The target is a DUF3489 domain-containing protein from an unclassified Methylobacterium.

Target sequence: MTKQARLLALLQRPEGATLAQLMTSTGWLAHSTRAALTRLRQAGHLITRSTSQHGEGTYHIAAEAPCSTPANR

Starting nanobody, numbered sequentially along the chain: QVQLQESGGGLVQAGGSLRLSCAASGRTSSIFNMGWFRQAPGKEREFVATINLVIDYTYYTDSVKGRFTISRDNAKNTVYLQMNSLKPDDTAVYYCAAKVDVRGTYEREENYDYWGQGTQVTVSS

The predicted pose of the binder on its target:
């Protein structure tokens, strides 16, 4: 729970986090960190990966489309 | 399960400062983000600032960067918004909000689960 919360907190930042930053924050190896990202995606977190202007892959939580209007009433 | 109470609002001249406080009570250990939103007359409520309570990162909307600082006390039950170099455009009701759900982003009000009643800030020119 605490390590998952740390992942989500880092991913929440506008700049996101690189895999290395996620690994450092959790103490997990690359495989375990990627598996955690997969589990978070499966749980409904909108995690995207983009390449920075420095060539590094970064992960972040994307804004969702508004879900507050399931009915137009 | 979480109650929020704002304080510190009031009337201040342009260029002045105010510090808002938000005291949280109840099941405060579950809070993931604390945020400040504001609503000026005739406008939609807008994001101002957030602090993530797991890693203490802070983020601000562009119009307040460099002027406002969000912080928290050591007990993590009170969050502050230090507002410096206030402008008349900062006039609004300021709301404290708590995000318990760890999903989604911090700048959308729909992602916050608990809200204070608001405190009025008025900046005169």
């Amino acid at each position: 729970m605490t390590k998952q919360a740390r992942l989500l907190a880092l991913l929440q930042r506008p700049e996101g986090a690189t895999l290395a930053q996620l690994m450092t924050s959790t103490g997990w190896l690359a495989h375990s960190t990627r598996a955690a990202l997969t589990r978070l995606r499966q749980a409904g977190h909108l995690i995207t990966r983009s390449t920075s202007q420095h060539g590094e892959g970064t992960y972040h939580i994307a804004a969702e489309a508004p879900c507050s209007t399931p009915a137009n009433r | 399960q979480v109650q929020l109470q704002e304080s510190g609002g009031g009337l201040v001249q342009a260029g002045g400062s105010l510090r808002l406080s938000c005291a949280a009570s109840g099941r405060t250990s579950s809070i993931f983000n604390m945020g400040w939103f504001r609503q000026a007359p005739g406008k939609e409520r807008e994001f101002v600032a957030t602090i993530n309570l797991v890693i203490d990162y802070t983020y601000y909307t562009d119009s307040v960067k460099g002027r406002f600082t969000i912080s928290r006390d050591n007990a993590k039950n009170t969050v502050y918004l230090q507002m410096n170099s206030l402008k008349p455009d900062d006039t609004a009701v300021y709301y404290c909000a708590a995000k318990v759900d760890v999903r989604g982003t911090y700048e959308r009000e729909e992602n916050y689960d608990y809200w204070g009643q608001g405190t009025q800030v008025t900046v005169s020119s």

All structures and changes in binding described here come from computation, not experiment.

## Variant 1

Mutating the binder from N to L at position 52, in CDR2, is predicted to weaken binding. N52 rests against target A9, whereas the leucine variant cannot be placed reliably. The smaller, polar amide may fit better here. The starting design remains the parent.

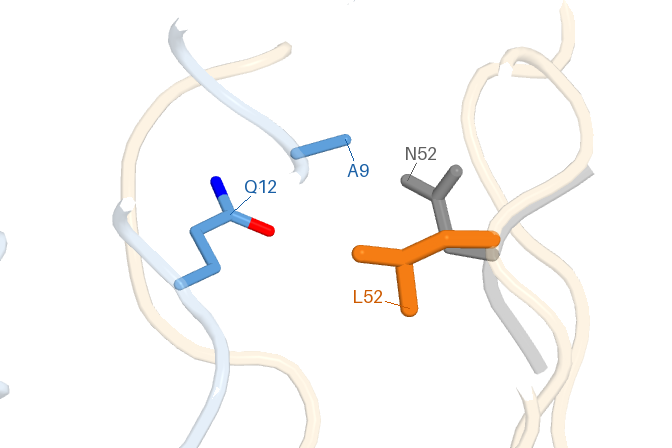
N to L at position 52 near target A9 and Q12, with the old side chain gray, the new one orange and target residues blue. Throughout, dashed lines are the polar contacts of just the one model drawn; the description keeps to bonds found in a majority of the models.

## Variant 2

R to F at position 103, in CDR3, gives a predicted gain. The arginine contacts target H45, while the phenylalanine also reaches A43 and G44, suggesting that a flat, nonpolar ring covers this patch better than a flexible, charged chain. Target Q12 also gains a contact with binder F32 and a hydrogen bond to the backbone of binder G104. This variant becomes the parent.

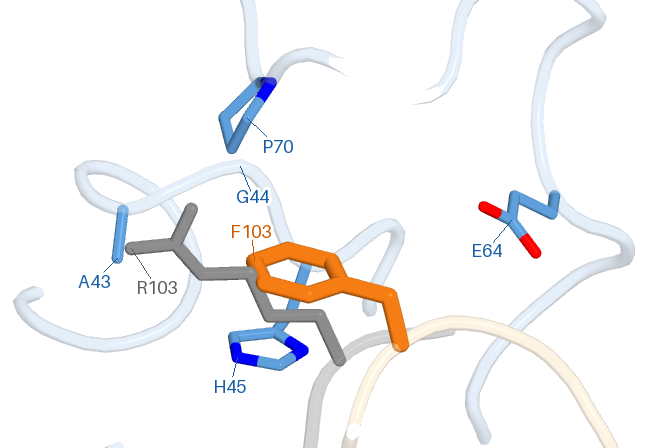
R to F at position 103, with target A43, G44 and H45.

## Variant 3

With V to I at position 102 and Y to H at position 106, both in CDR3, predicted affinity decreases. Isoleucine extends from target L8 to Q4 and A5, but histidine keeps only Q12 and gives up the tyrosine's contact with P14. Losing that aromatic-proline packing may be costly, although the mutations are not tested separately.

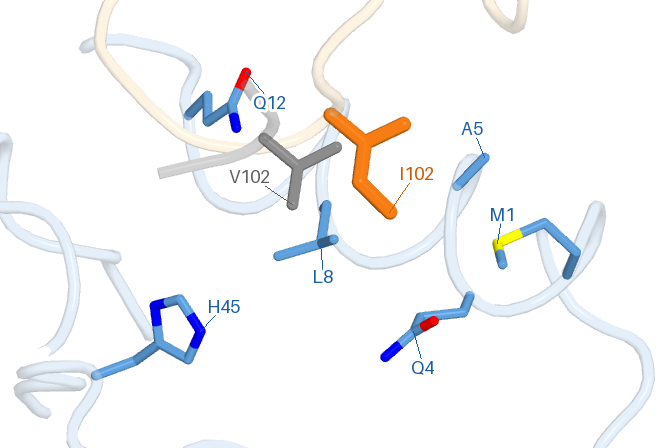
V to I at position 102, with target Q4, A5, L8 and Q12.

## Variant 4

Combining V to A at position 54, in CDR2, with V to I at position 102 yields a poorer predicted binder. Alanine keeps target M1 and A5 but loses R6, and isoleucine adds no new partner. The hydrogen bond from binder G104 to target Q12 also disappears, so the losses appear uncompensated.

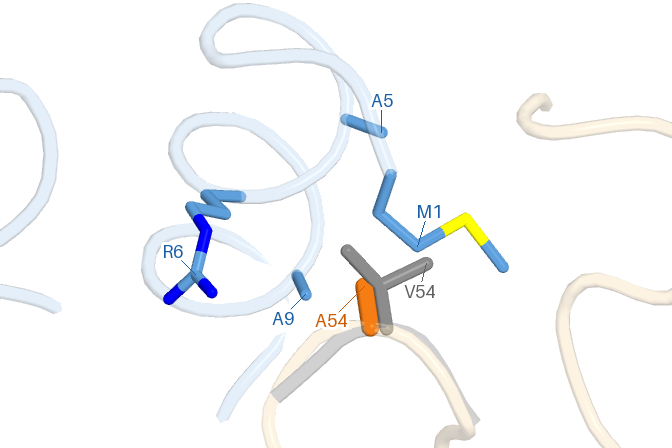
V to A at position 54, with target M1, A5 and R6.

## Variant 5

N to D at position 52 and F to W at position 103 together produce a large predicted loss. In the parent, N52 meets target A9 and F103 covers target A43 through H45. The variant has no dependable modelled arrangement, leaving it unclear whether the new charge or the larger ring is responsible.

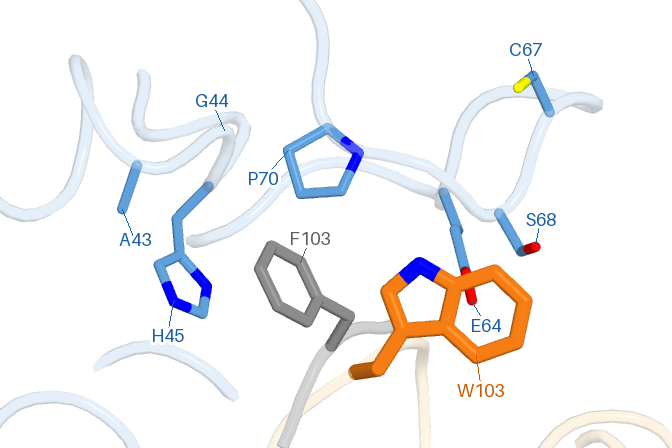
F to W at position 103, overlaid on the parent's pose, near target A43, G44 and H45.

## Variant 6

V to A at position 54, V to I at position 102 and T to G at position 105, in CDR3, are jointly predicted to be beneficial. Binder T105 only grazes target I61, whereas G105 forms a backbone-to-backbone hydrogen bond with target A63. Binder I102 gains target Q4 and A5, F103 exchanges target G44 for L8 and L40, and A54 retains target M1 and R6.

Only the glycine distinguishes this design from variant 4, so it accounts for the reversal in this background. Its flexibility plausibly lets CDR3 settle closer to the target. All three mutations pass into the new parent.

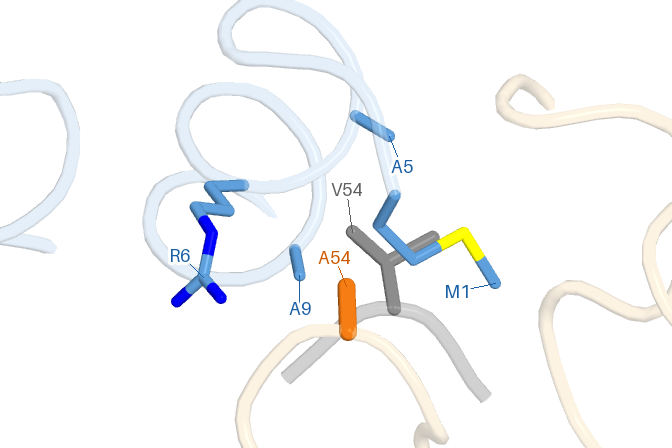
V to A at position 54, with target M1, A5, R6 and A9.

## Variant 7

Predicted affinity decreases sharply with I to Q at position 102 and G to I at position 104. The parent's I102 lies against the target helix at Q4 and A5, and its G104 skims target Q12, A63 and A65. No reliable complex emerges, so added polarity at 102 and crowding at 104 are only possible causes.

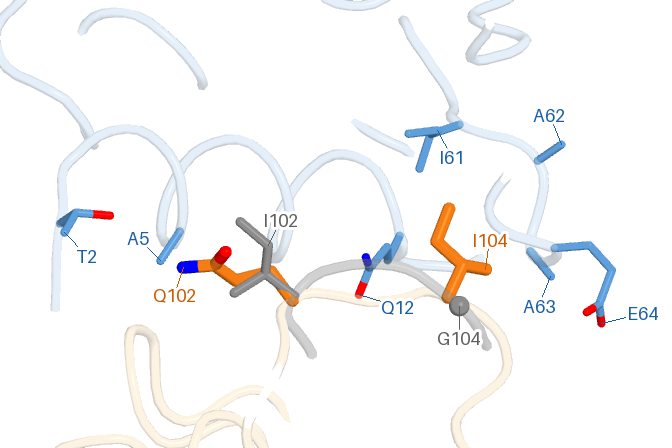
G to I at position 104 and I to Q at position 102, overlaid on the parent's pose, near target A5, Q12 and A63.

## Variant 8

S to D at position 29, in CDR1, with E to G at position 110, in CDR3, is predicted to strengthen binding. Neither position touches the target consistently before or after mutation, so the contacts do not explain the gain. Both mutations are carried forward.

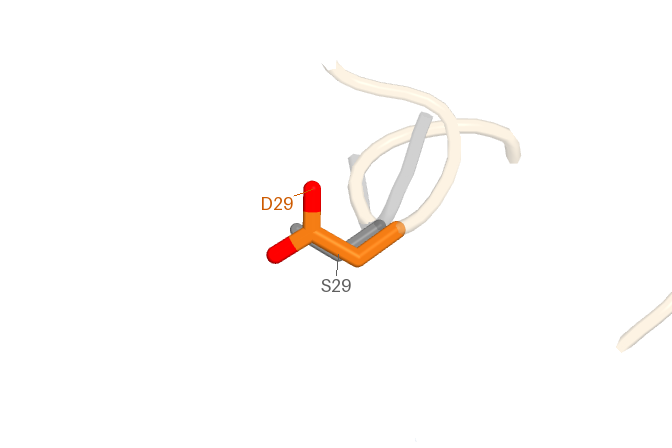
S to D at position 29, with no target residue close enough to draw.

## Variant 9

N to Y at position 52 and G to Y at position 105 make a much poorer predicted binder. Y52 contacts target A9 and hydrogen-bonds to Q12. However, Y105 leans on target A63 without the backbone hydrogen bond, and binder I102 loses target Q4 and A5. The added bulk may displace CDR3, outweighing the new contacts.

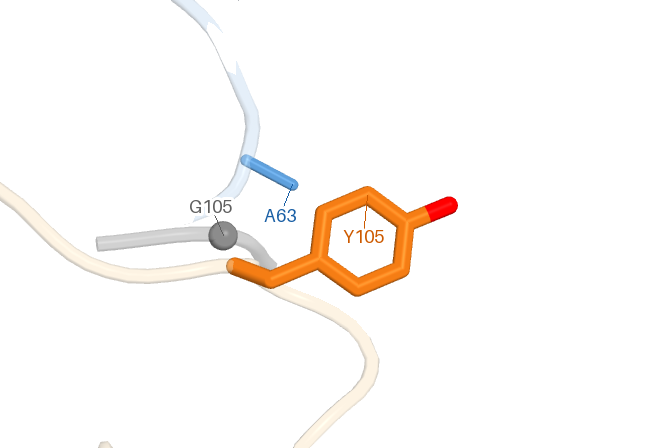
G to Y at position 105, beside target A63.

## Variant 10

A predicted loss follows A to L at position 54 and I to S at position 102. Leucine trades target M1 for A5 and adds a backbone hydrogen bond to R6. Serine preserves the backbone bond to target Q12 but no longer reaches Q4. Binder F32 and I55 also lose target M1 and R6, respectively, suggesting that the new bond does not repay the reduced packing.

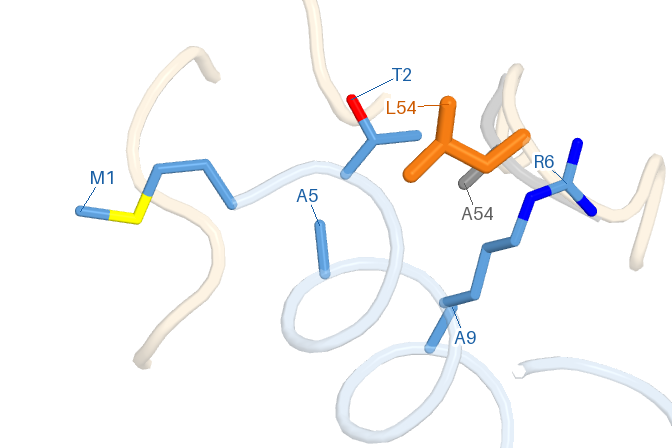
A to L at position 54, with target M1, A5 and R6.

## Variant 11

F to H at position 32, in CDR1, plus I to V at position 55, in CDR2, is predicted to be strongly deleterious. F32 spans target M1, A5, L8 and A9, and I55 sits against target R6, A9 and L10. The variant's placement is uncertain, but a more polar ring and a shorter chain would probably cover this largely nonpolar face less well.

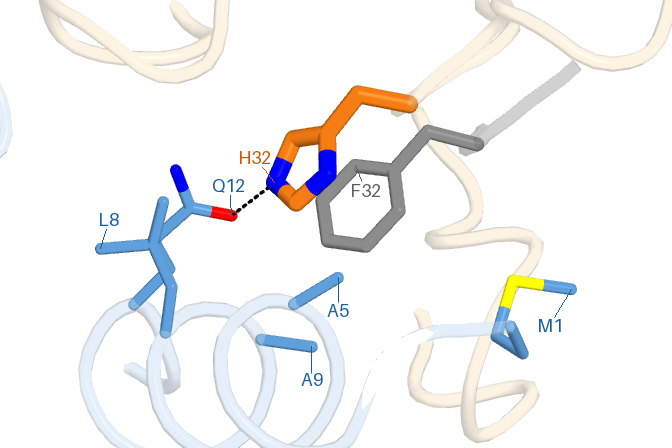
F to H at position 32, with target M1, A5, L8 and A9.

## Variant 12

I to L at position 102 and F to Q at position 103 are predicted to weaken binding greatly. Leucine exchanges target Q4 for L8, while glutamine keeps target H45 but loses L8 and L40. Binder Y106 also loses its hydrogen bond to the backbone of target Q12. Removing an aromatic ring from the target's leucines is a plausible cause, though it is not isolated.

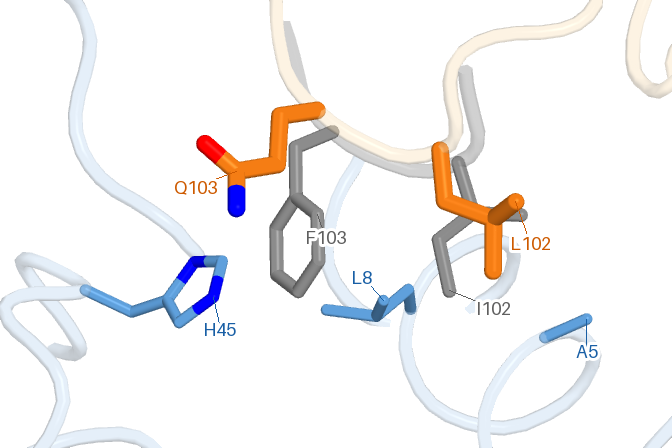
I to L at position 102 and F to Q at position 103, with the parent overlaid on the new pose, near target A5, L8 and H45.

## Variant 13

Three CDR2 mutations, L to I at position 53, Y to Q at position 57 and Y to F at position 59, give a large predicted loss. In the parent, L53 only brushes target M1, Y57 lies against target R13 and P14, and Y59 also meets P14. Loss of the ring at 57 may matter, but the variant yields no trustworthy structure to check.

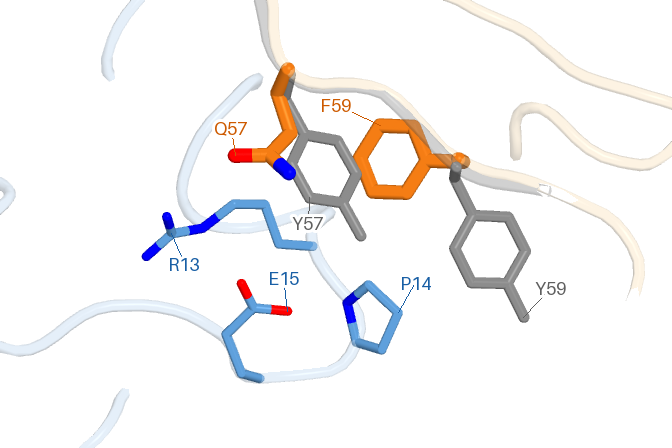
Y to Q at position 57 and Y to F at position 59, overlaid on the parent's pose, near target R13, P14 and E15.

## Variant 14

R to K at position 108, in CDR3, is predicted to be neutral. Arginine forms a salt bridge with target E64, which lysine scarcely reaches. The bridge may contribute little, or a nearby positive charge may suffice. The parent keeps its arginine.

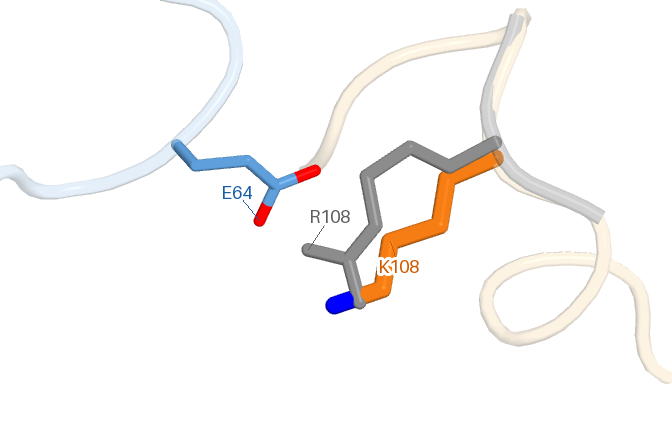
R to K at position 108, beside target E64.

## Variant 15

With F to M at position 32, Y to F at position 59 and I to E at position 102, predicted affinity decreases steeply. The parent's F32 and I102 flank target A5, and its Y59 contacts target P14. The variant cannot be positioned with confidence. Removing a ring and adding a charge beside the nonpolar helix face could both contribute.

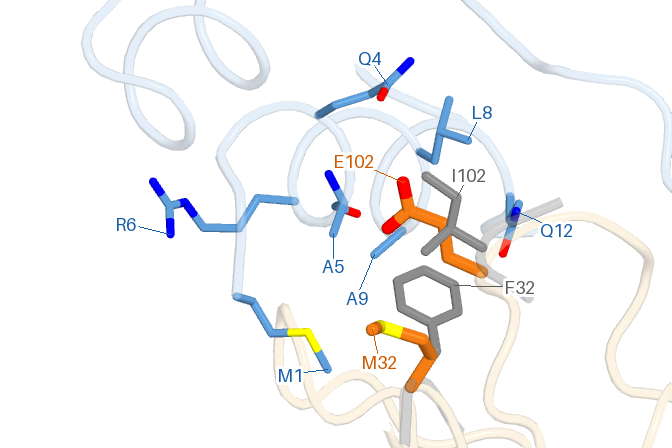
I to E at position 102 and F to M at position 32, overlaid on the parent's pose, near target Q4, A5, L8 and A9.

## Variant 16

I to F at position 31, in CDR1, N to S at position 52 and G to L at position 104 result in a much poorer predicted binder. All three positions touch the target only lightly before and after, but binder G105 loses its backbone hydrogen bond with target A63. A side chain at neighboring position 104 may disfavor the loop shape this bond requires.

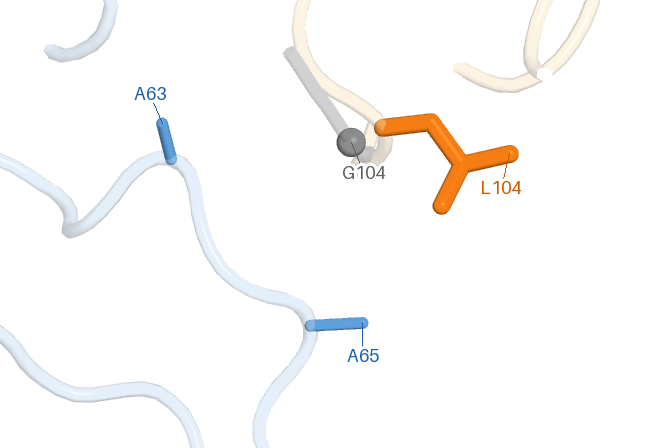
G to L at position 104, with target A63 and A65.

## Variant 17

Y to L at position 57 alone produces a large predicted loss. The tyrosine rests on target R13 and P14, and the leucine variant has no well-defined binding mode. Consistent with variant 13, this suggests that the target loop favors tyrosine's broad ring, and that hydrophobicity alone is insufficient.

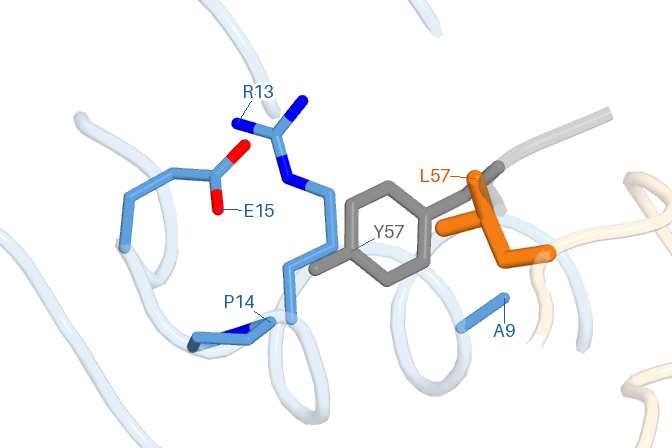
Y to L at position 57, with target R13, P14 and E15.

## Final design and target preferences

Variant 8 is the best design, with a large predicted gain over the start. It carries S to D at position 29, V to A at 54, V to I at 102, R to F at 103, T to G at 105 and E to G at 110.

Final sequence: QVQLQESGGGLVQAGGSLRLSCAASGRTDSIFNMGWFRQAPGKEREFVATINLAIDYTYYTDSVKGRFTISRDNAKNTVYLQMNSLKPDDTAVYYCAAKVDIFGGYEREGNYDYWGQGTQVTVSS

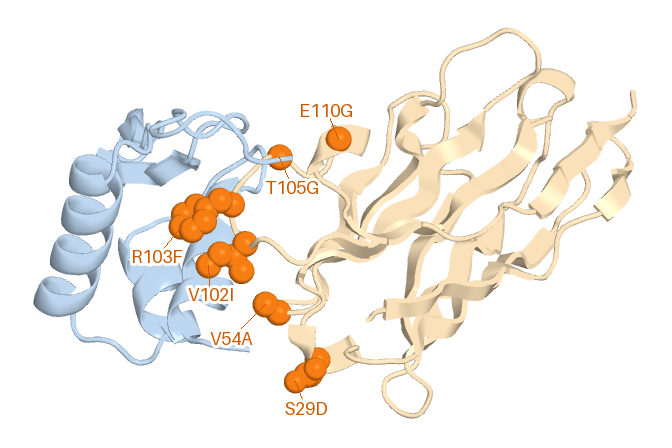
The final complex, with the target pale blue, the binder pale orange and side chains that differ from the start as orange spheres.

The predictions favor nonpolar coverage of the target from M1 to L10, supplied in the confidently modelled final complex by binder F32, A54, I55 and I102. They also favor aromatic rings on either side: binder F103 against target L8, L40 and H45, and binder Y57 and Y59 against the target loop at R13 and P14. Single mutations support F103 and Y57, while most other preferences rest on combined changes.

In CDR3, the favored arrangement has glycines at 104 and 105, a backbone hydrogen bond to target A63, and hydrogen bonds from binder I102 and Y106 to target Q12. Binder position 108 accepts arginine or lysine. Changes to avoid are bulk at 104 or 105, polar replacements at 32, 102 or 103, and loss of tyrosine at 57. Every variant replacing binder N52 is also a poorer predicted binder, despite that residue's light contact with the target.